# Designing a minibinder against a mycobacterial polyketide cyclase

Target, a polyketide cyclase from Mycobacterium: MTSEFRVERVTSAAPELIYSILAEAAAWKEWAPLVSYSELVRQGTPDPLGAGAVRRIGGLGFLRVDEEILESRPPHYHRYTAVRGIPVSNYLGEVHLDPAEGGTRLVWTGSFEPRVPGSGRLLATSLGLVIGAIANRAIALAERDASTR

Starting minibinder: DTMMEDIKGAVLLALFGAAVYKHDNGGKLTDEQLETTAKTLHDHIKEMFGAVLPDDKAYMQAVLDAVDDILEN

Predicted starting complex, target first:
Amino acid sequence: MTSEFRVERVTSAAPELIYSILAEAAAWKEWAPLVSYSELVRQGTPDPLGAGAVRRIGGLGFLRVDEEILESRPPHYHRYTAVRGIPVSNYLGEVHLDPAEGGTRLVWTGSFEPRVPGSGRLLATSLGLVIGAIANRAIALAERDASTR
Amino acid sequence: DTMMEDIKGAVLLALFGAAVYKHDNGGKLTDEQLETTAKTLHDHIKEMFGAVLPDDKAYMQAVLDAVDDILEN
């Protein structure tokens, strides 16, 4: 059974700023909520941050997720999979950053098959909370950066 | 046991999600917020897994202790 989450936000910040904040995997520990570890453990080719890149993100010393970038189309889109660290299979994450009246509409979705029967709703809710907070922080950072230009 | 590790992973992700949400919406969680979050998580886990859980008070305290450890480390 496939489970899903969806996070949608609207911001005045340009798609390029939000995209670069999300794509710079090694910098996540500097801004992302409760992220204590962040590293680009494999570079993509030809873009080091694009397809083939693997990011390792750790929360509070116990949660550690490895994610591989599957496709990167700056500044509007990327998709990724979770290789390790979440009890799911066939995880597909997608980020869309589309122009919207004076800014950007961010849509971040994920789909997956839970490995624990019945855990899909718990995992989808939990990922929605985490991704929602990450999106809020990335937007706040992008909006501050735009205001100082 | 692989199933037990996956259950632990699901619980840890849920605890992390709750901690992140509360942290962003008011800084540190109060004892009341932690208890409400722990009870919500406990009820969801019980519904999802159908497990016979220990006394609710003892279980709730264990979850609160885990969240406190997360926030302090």

Every structure here was predicted, and every binding outcome was computed from those structures rather than measured.

## 1. Positions 6 and 24

The first mutant put tyrosine in place of the binder's Asp6 and asparagine in place of its Asp24, both in helix 1. The starting design could not be placed reliably on the target, so neither aspartate had known partners. These edits shifted predicted binding unfavorably, and the start remained the working design. The mutant, short of two negative charges, had no dependable placement either, leaving no contacts to explain the result.

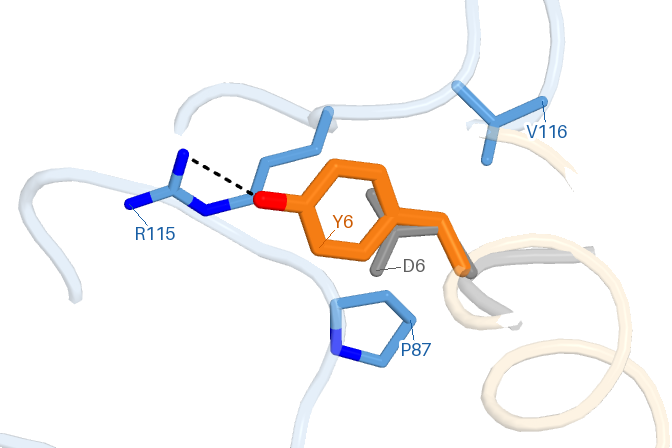
Tyrosine in place of the binder's Asp6, with target Pro87, Arg115 and Val116; close-ups show the old side chain in gray, the new one in orange and target residues in blue. Here and below, any dashes link polar atoms that lie close in one sampled model; the text counts only contacts that most of the models share.

## 2. Position 17

This mutant had phenylalanine in place of Gly17, a residue of binder helix 1 whose contacts were likewise unknown. The computed verdict for binding was impairment, and the edit was discarded. A large aromatic ring had not settled the binder onto the target, so the cause remained unclear.

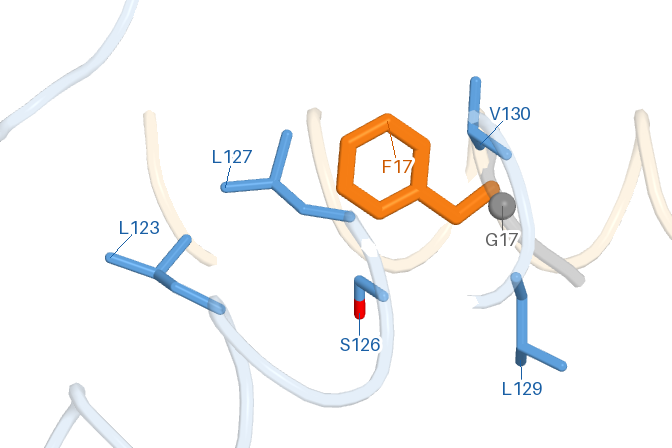
Phenylalanine in place of the binder's Gly17, with target Ser126, Leu129 and Val130.

## 3. Positions 2 and 17

Next came serine in place of Thr2 and alanine in place of Gly17, both in helix 1 of the still unplaced binder. With these edits, predicted binding came out stronger, and the mutant became the working design.

The binder now took a definite position, with Ala17 resting against Ser126 and Leu129 on a target helix, while its Ser2 made no consistent contact. Alanine was the likelier contributor, since it favors a helix more than glycine does and adds a methyl group for packing, but the edits were not tested separately.

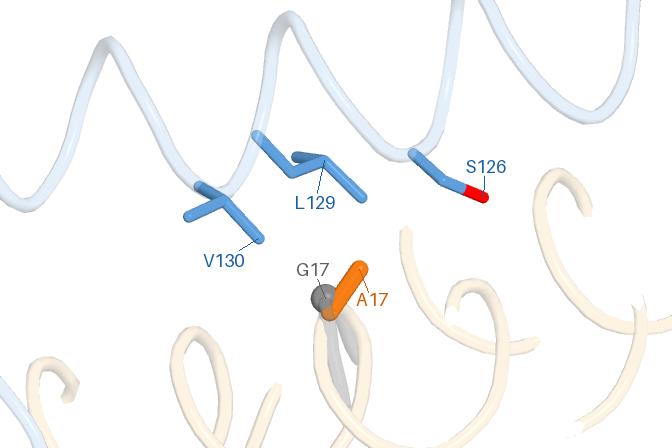
Alanine in place of the binder's Gly17, with target Ser126, Leu129 and Val130.

## 4. Positions 10 and 12

Binder helix 1 received valine in place of Ala10 and histidine in place of Leu12. The alanine had only grazed target Pro87, Leu122 and Leu123, and the leucine had lain against target Phe62. The mutant's modelled grip was tighter than before, so both edits were carried forward.

Val10 fitted among target Pro87, Val116, Ser119, Leu122 and Leu123, and His12 kept the contact with Phe62. Valine probably filled a mostly nonpolar hollow that alanine had left partly empty, although histidine may have shared in the gain.

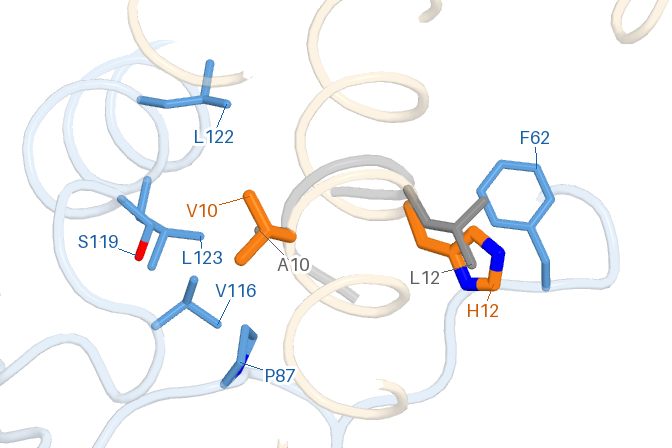
Valine in place of the binder's Ala10 and histidine in place of its Leu12, with target Phe62, Pro87, Val116, Leu122 and Leu123.

## 5. Positions 13 and 14

Two neighbors in binder helix 1 were shortened, with alanine in place of Leu13 and glycine in place of Ala14. The leucine had touched target Ser126 and Leu127, and Ala14 had touched target Leu122. Binding dropped, according to the model, and neither edit was kept.

Ala13 merely brushed target Leu123 and Ser126, and Gly14 hardly reached Ser126. Lost nonpolar packing was a plausible cause, as was the flexibility that glycine brings to a helix.

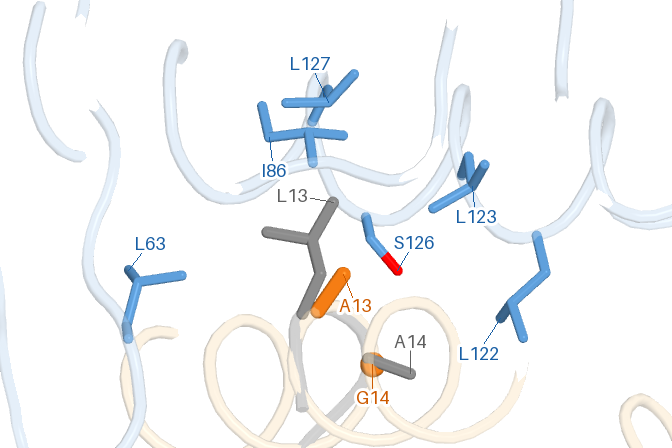
Alanine in place of the binder's Leu13 and glycine in place of its Ala14, with target Leu122, Leu123, Ser126 and Leu127.

## 6. Position 44

In binder helix 2, aspartate went in place of His44, which had leaned on target Leu122. The predicted interaction kept about the strength of the working design, which retained histidine.

Asp44 touched target Arg121 and Leu122 and formed a salt bridge with the arginine. Such a bridge may add little overall, because both charges give up favorable contacts with water to make it.

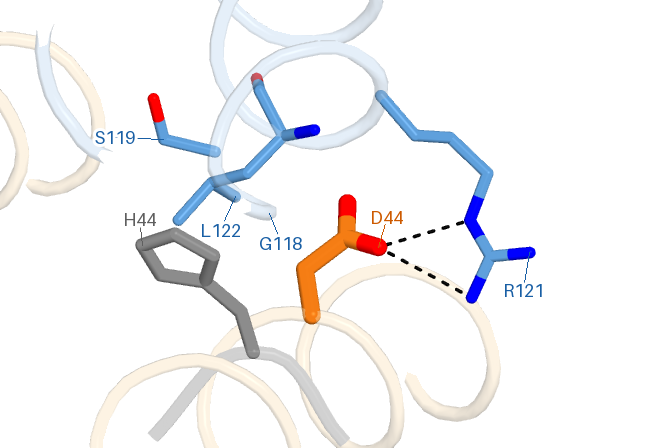
Aspartate in place of the binder's His44, with target Arg121 and Leu122.

## 7. Positions 10 and 12

This mutant carried methionine in place of the binder's Val10 and tryptophan in place of its His12. Valine had occupied the target hollow between Pro87 and Leu122, and histidine had met target Phe62. Placed in the working design, the pair moved computed binding in an unfavorable direction and was set aside.

Met10 still touched target Val116, Leu122 and Leu123 but lost Pro87 and Ser119, while Trp12 stayed against Phe62. The long methionine may have matched the hollow less well than compact valine, or the larger ring at position 12 may have fitted poorly.

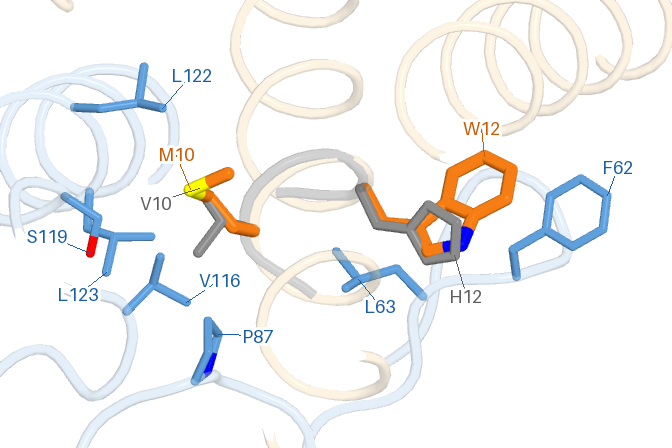
Methionine in place of the binder's Val10 and tryptophan in place of its His12, with target Phe62, Pro87, Val116, Ser119 and Leu122.

## 8. Position 17

The sole edit was isoleucine in place of the binder's Ala17, whose methyl group had sat against target Ser126 and Leu129. Once it was introduced, the predicted verdict was severe impairment, and alanine stayed.

The binder no longer had a trustworthy placement. Together with the earlier phenylalanine mutant, this suggested that the binder and target helices approached closely here, leaving room for a methyl group and little more.

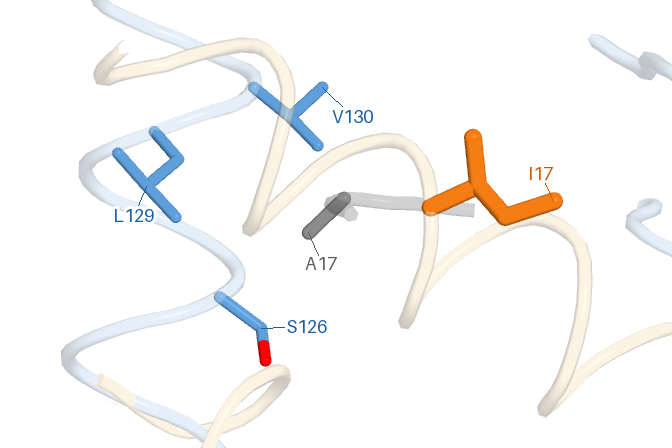
Isoleucine in place of the binder's Ala17, with the mutant laid onto the earlier design's pose beside target Ser126, Leu129 and Val130.

## 9. Positions 6 and 10

Here the binder had glutamate in place of Asp6 and arginine in place of Val10. The aspartate had touched target Pro87 and formed a salt bridge with target Arg115, next to the hollow holding the valine. With these edits, modelled binding came out far weaker, and the working design stood.

No reliable complex emerged from which to read contacts. Putting a long, charged arginine among nonpolar residues was the likelier problem, though lengthening the acid at position 6 could also have mattered.

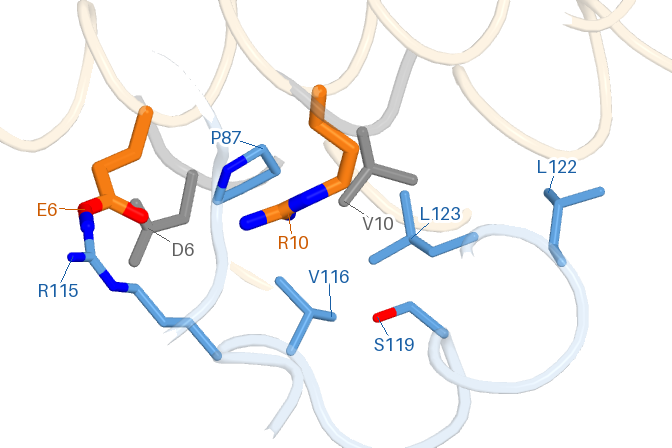
Arginine in place of the binder's Val10 and glutamate in place of its Asp6, with target Pro87, Arg115, Val116, Leu122 and Leu123.

## 10. Positions 16 and 70

The edits were tyrosine in place of Phe16 in binder helix 1 and valine in place of Ile70 in helix 3. The phenylalanine had nestled among target Leu34, Gly59, Leu60, Leu63 and Val130, and the isoleucine had met target Phe62. The predicted grip was hardly tighter or looser than before, and neither edit was adopted.

Tyr16 kept the ring's partners, reached target Phe62 and made a hydrogen bond to the backbone of target Pro33. Val70 still touched Phe62. The new bond perhaps only repaid the cost of taking a hydroxyl out of water, or the two edits may have offset each other.

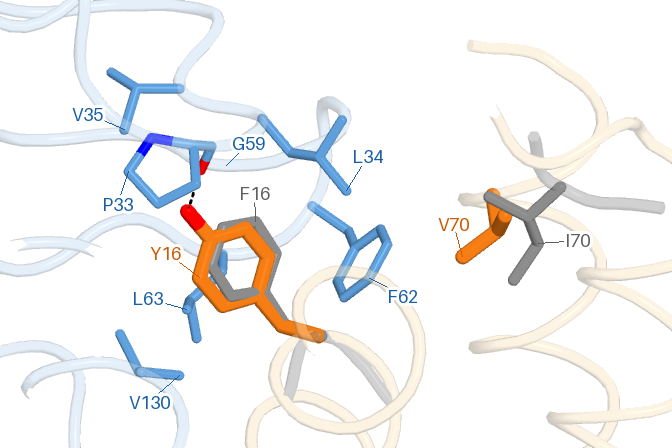
Tyrosine in place of the binder's Phe16 and valine in place of its Ile70, with target Pro33, Leu34, Phe62, Leu63 and Val130.

## 11. Position 16

Leucine was tried in place of the binder's Phe16, the ring lying in the target's nonpolar patch around Leu34, Leu63 and Val130. Binding fell in the prediction, so phenylalanine remained.

Leu16 held on to target Leu34, Leu60, Leu63 and Val130 but lost Gly59, while binder Leu13 gained a contact with target Leu123. Since the tyrosine mutant had held level, this patch seemed to prefer a broad aromatic ring to a smaller aliphatic group.

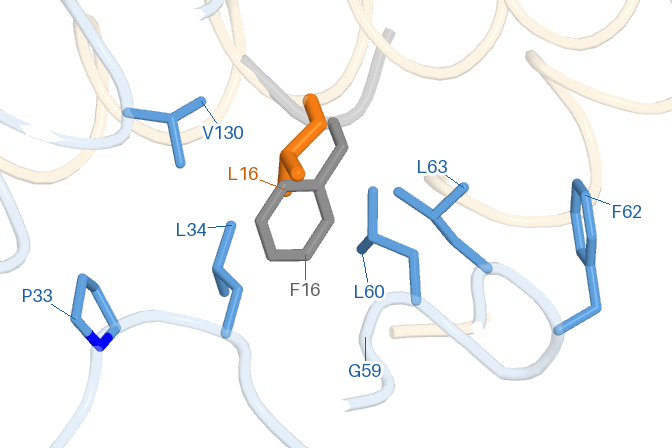
Leucine in place of the binder's Phe16, with target Leu34, Gly59, Leu60, Leu63 and Val130.

## 12. Positions 19 and 70

This mutant combined isoleucine in place of Ala19 in binder helix 1 with lysine in place of Ile70 in helix 3. Ala19 had skimmed target Leu34 and Leu60, and Ile70 had touched target Phe62. The computed interaction roughly matched that of the working design, which went on unchanged.

Ile19 made fuller contact with both leucines, whereas Lys70 found no lasting partner on the target. A gain may have cancelled a loss, or neither position mattered much.

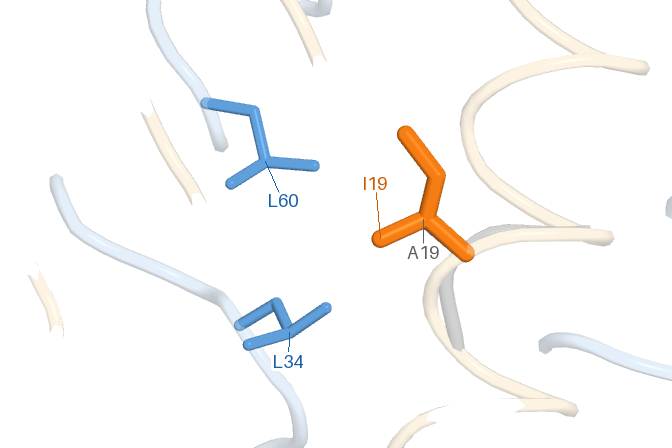
Isoleucine in place of the binder's Ala19, with target Leu34 and Leu60.

## 13. Position 50

Binder helix 2 received alanine in place of Gly50, which had made no consistent contact with the target. The edit shifted predicted binding favorably by a large margin, and this mutant became the working design.

Ala50 had no regular target partner either, but contacts changed elsewhere. Binder Leu13 reached target Leu63, and binder Asp24 traded its salt bridge with target Arg137 for contact with Ala133 and a hydrogen bond to Asn136. Binder Asp6 stopped packing against target Arg115. Alanine may have steadied helix 2 and adjusted how the whole binder sat, although the contacts alone did not explain so large a gain.

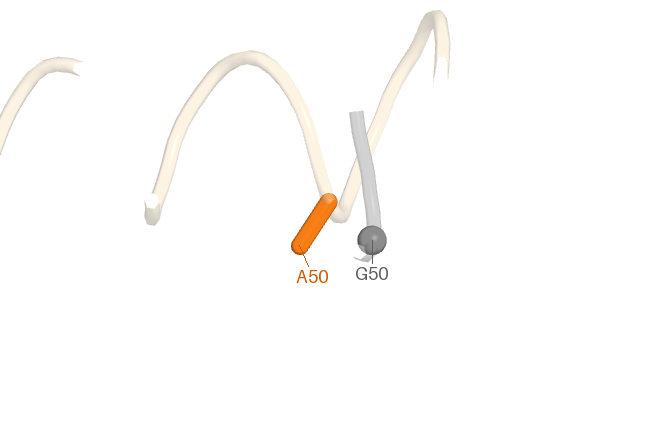
Alanine in place of the binder's Gly50, with the old binder laid onto the new pose and no target residue near enough to draw.

## 14. Position 20

Alanine went in place of Val20 in binder helix 1, where valine had rested on the target's loop residues Pro33 and Leu34. The modelled verdict for binding was essentially no change, and valine was retained.

Ala20 made only glancing contact with target Leu34 and Ala133. Losing the packing cost so little that this position probably bore little of the load.

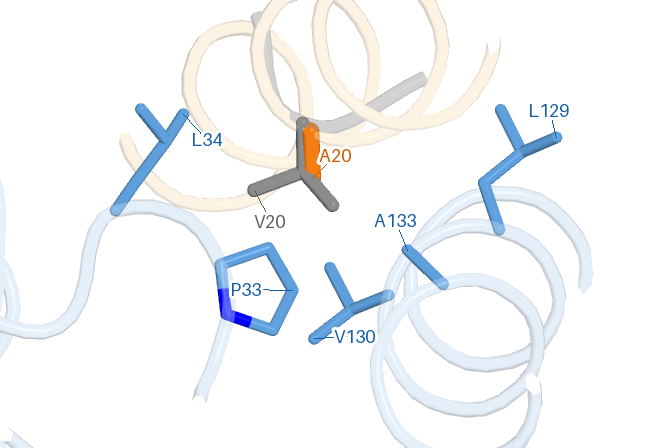
Alanine in place of the binder's Val20, with target Pro33, Leu34 and Ala133.

## 15. Position 12

The next edit was tyrosine in place of the binder's His12, the neighbor of target Phe62. With tyrosine, predicted binding came out far weaker than for the working design, so histidine stayed.

Tyr12 still touched Phe62. Farther away, binder Asp6 regained its packing with target Arg115, and binder Asp24 recovered its salt bridge to target Arg137 but lost its packing with Asn136. Binder His44 lost a hydrogen bond to the backbone of target Arg121. The larger ring may have nudged the binder partly back toward its earlier seating, but the local contact offered no explanation.

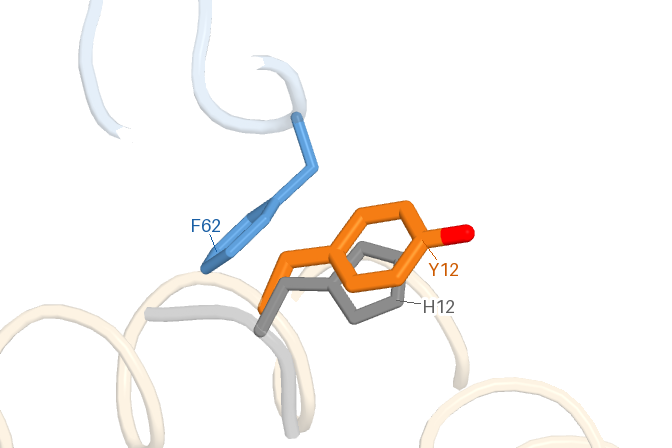
Tyrosine in place of the binder's His12, with target Phe62.

## 16. Position 44

This mutant had glycine in place of the binder's His44. By now the histidine lay against target Arg121 and Leu122, with hydrogen bonds to the Arg121 backbone and to target Thr125. The computed grip was about as tight as before, and the edit was not taken up.

Gly44 scarcely reached target Gly118 and Leu122, while binder Thr40 gained a contact with Thr125 that may have compensated. As aspartate had also been tolerated, the histidine's bonds appeared dispensable.

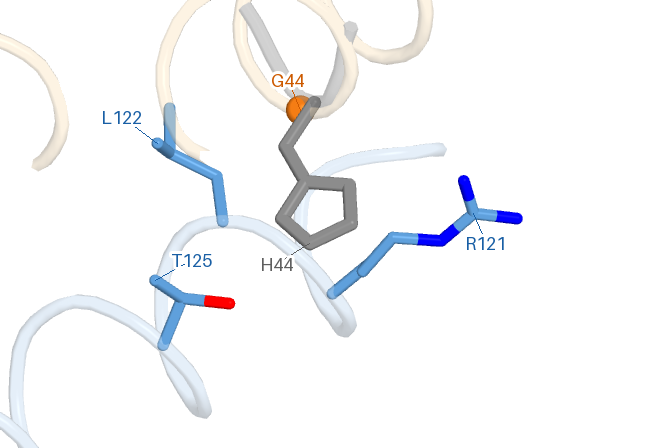
Glycine in place of the binder's His44, with target Arg121, Leu122 and Thr125.

## 17. Positions 7 and 10

Binder helix 1 took lysine in place of Ile7 and tryptophan in place of Val10. Both old residues had touched target Val116, and valine had also met Pro87, Ser119, Leu122 and Leu123. Binding dropped steeply in the model, and both edits were rejected.

Lys7 made no stable target contact, and Trp10 kept only Val116. Binder Met3 and Ala51 lost target Pro117, and binder Met48 lost target Leu122. Tryptophan was probably too large for the hollow and pried this end of the interface apart, though exchanging a nonpolar contact for a charge at position 7 may have contributed.

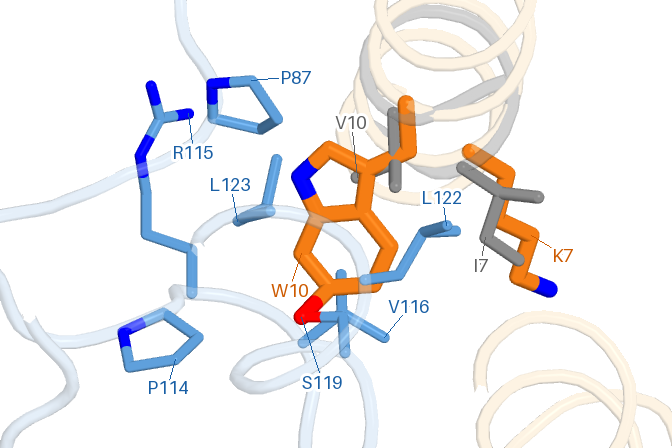
Tryptophan in place of the binder's Val10 and lysine in place of its Ile7, with target Pro87, Val116, Ser119, Leu122 and Leu123.

## The best design and what the predictions favored

Mutant 13 was the best overall, with far better predicted binding than the start. It carried serine in place of Thr2, valine in place of Ala10, histidine in place of Leu12, and alanine in place of both Gly17 and Gly50.

Final sequence: DSMMEDIKGVVHLALFAAAVYKHDNGGKLTDEQLETTAKTLHDHIKEMFAAVLPDDKAYMQAVLDAVDDILEN

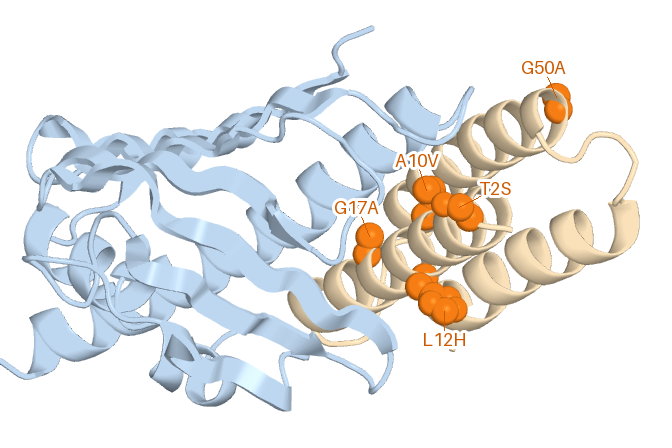
The whole final complex, with the target in pale blue, the binder in pale orange and the side chains that differ from the start as orange spheres.

The predictions favored a largely nonpolar face on binder helix 1, with each side chain sized to its site. That meant a compact valine at position 10 among target Pro87, Val116, Leu122 and Leu123, an aromatic ring at 16 against target Leu34, Leu63 and Val130, and alanine at 17 against target Ser126 and Leu129. Binder Leu13 and Ala14 seemed to support this face, although they, like Val10, were only tested in paired edits. Histidine was preferred to tyrosine at binder position 12, and alanine to glycine at 50, away from direct contact.

The predictions argued against bulk at binder positions 12 and 17, long or charged residues at 10, leucine at 16, and trimming 13 and 14 together. Binder positions 19, 20, 44 and 70 tolerated the edits tried, and mutants that added a salt bridge at 44 or a hydrogen bond at 16 showed no clear gain in predicted binding.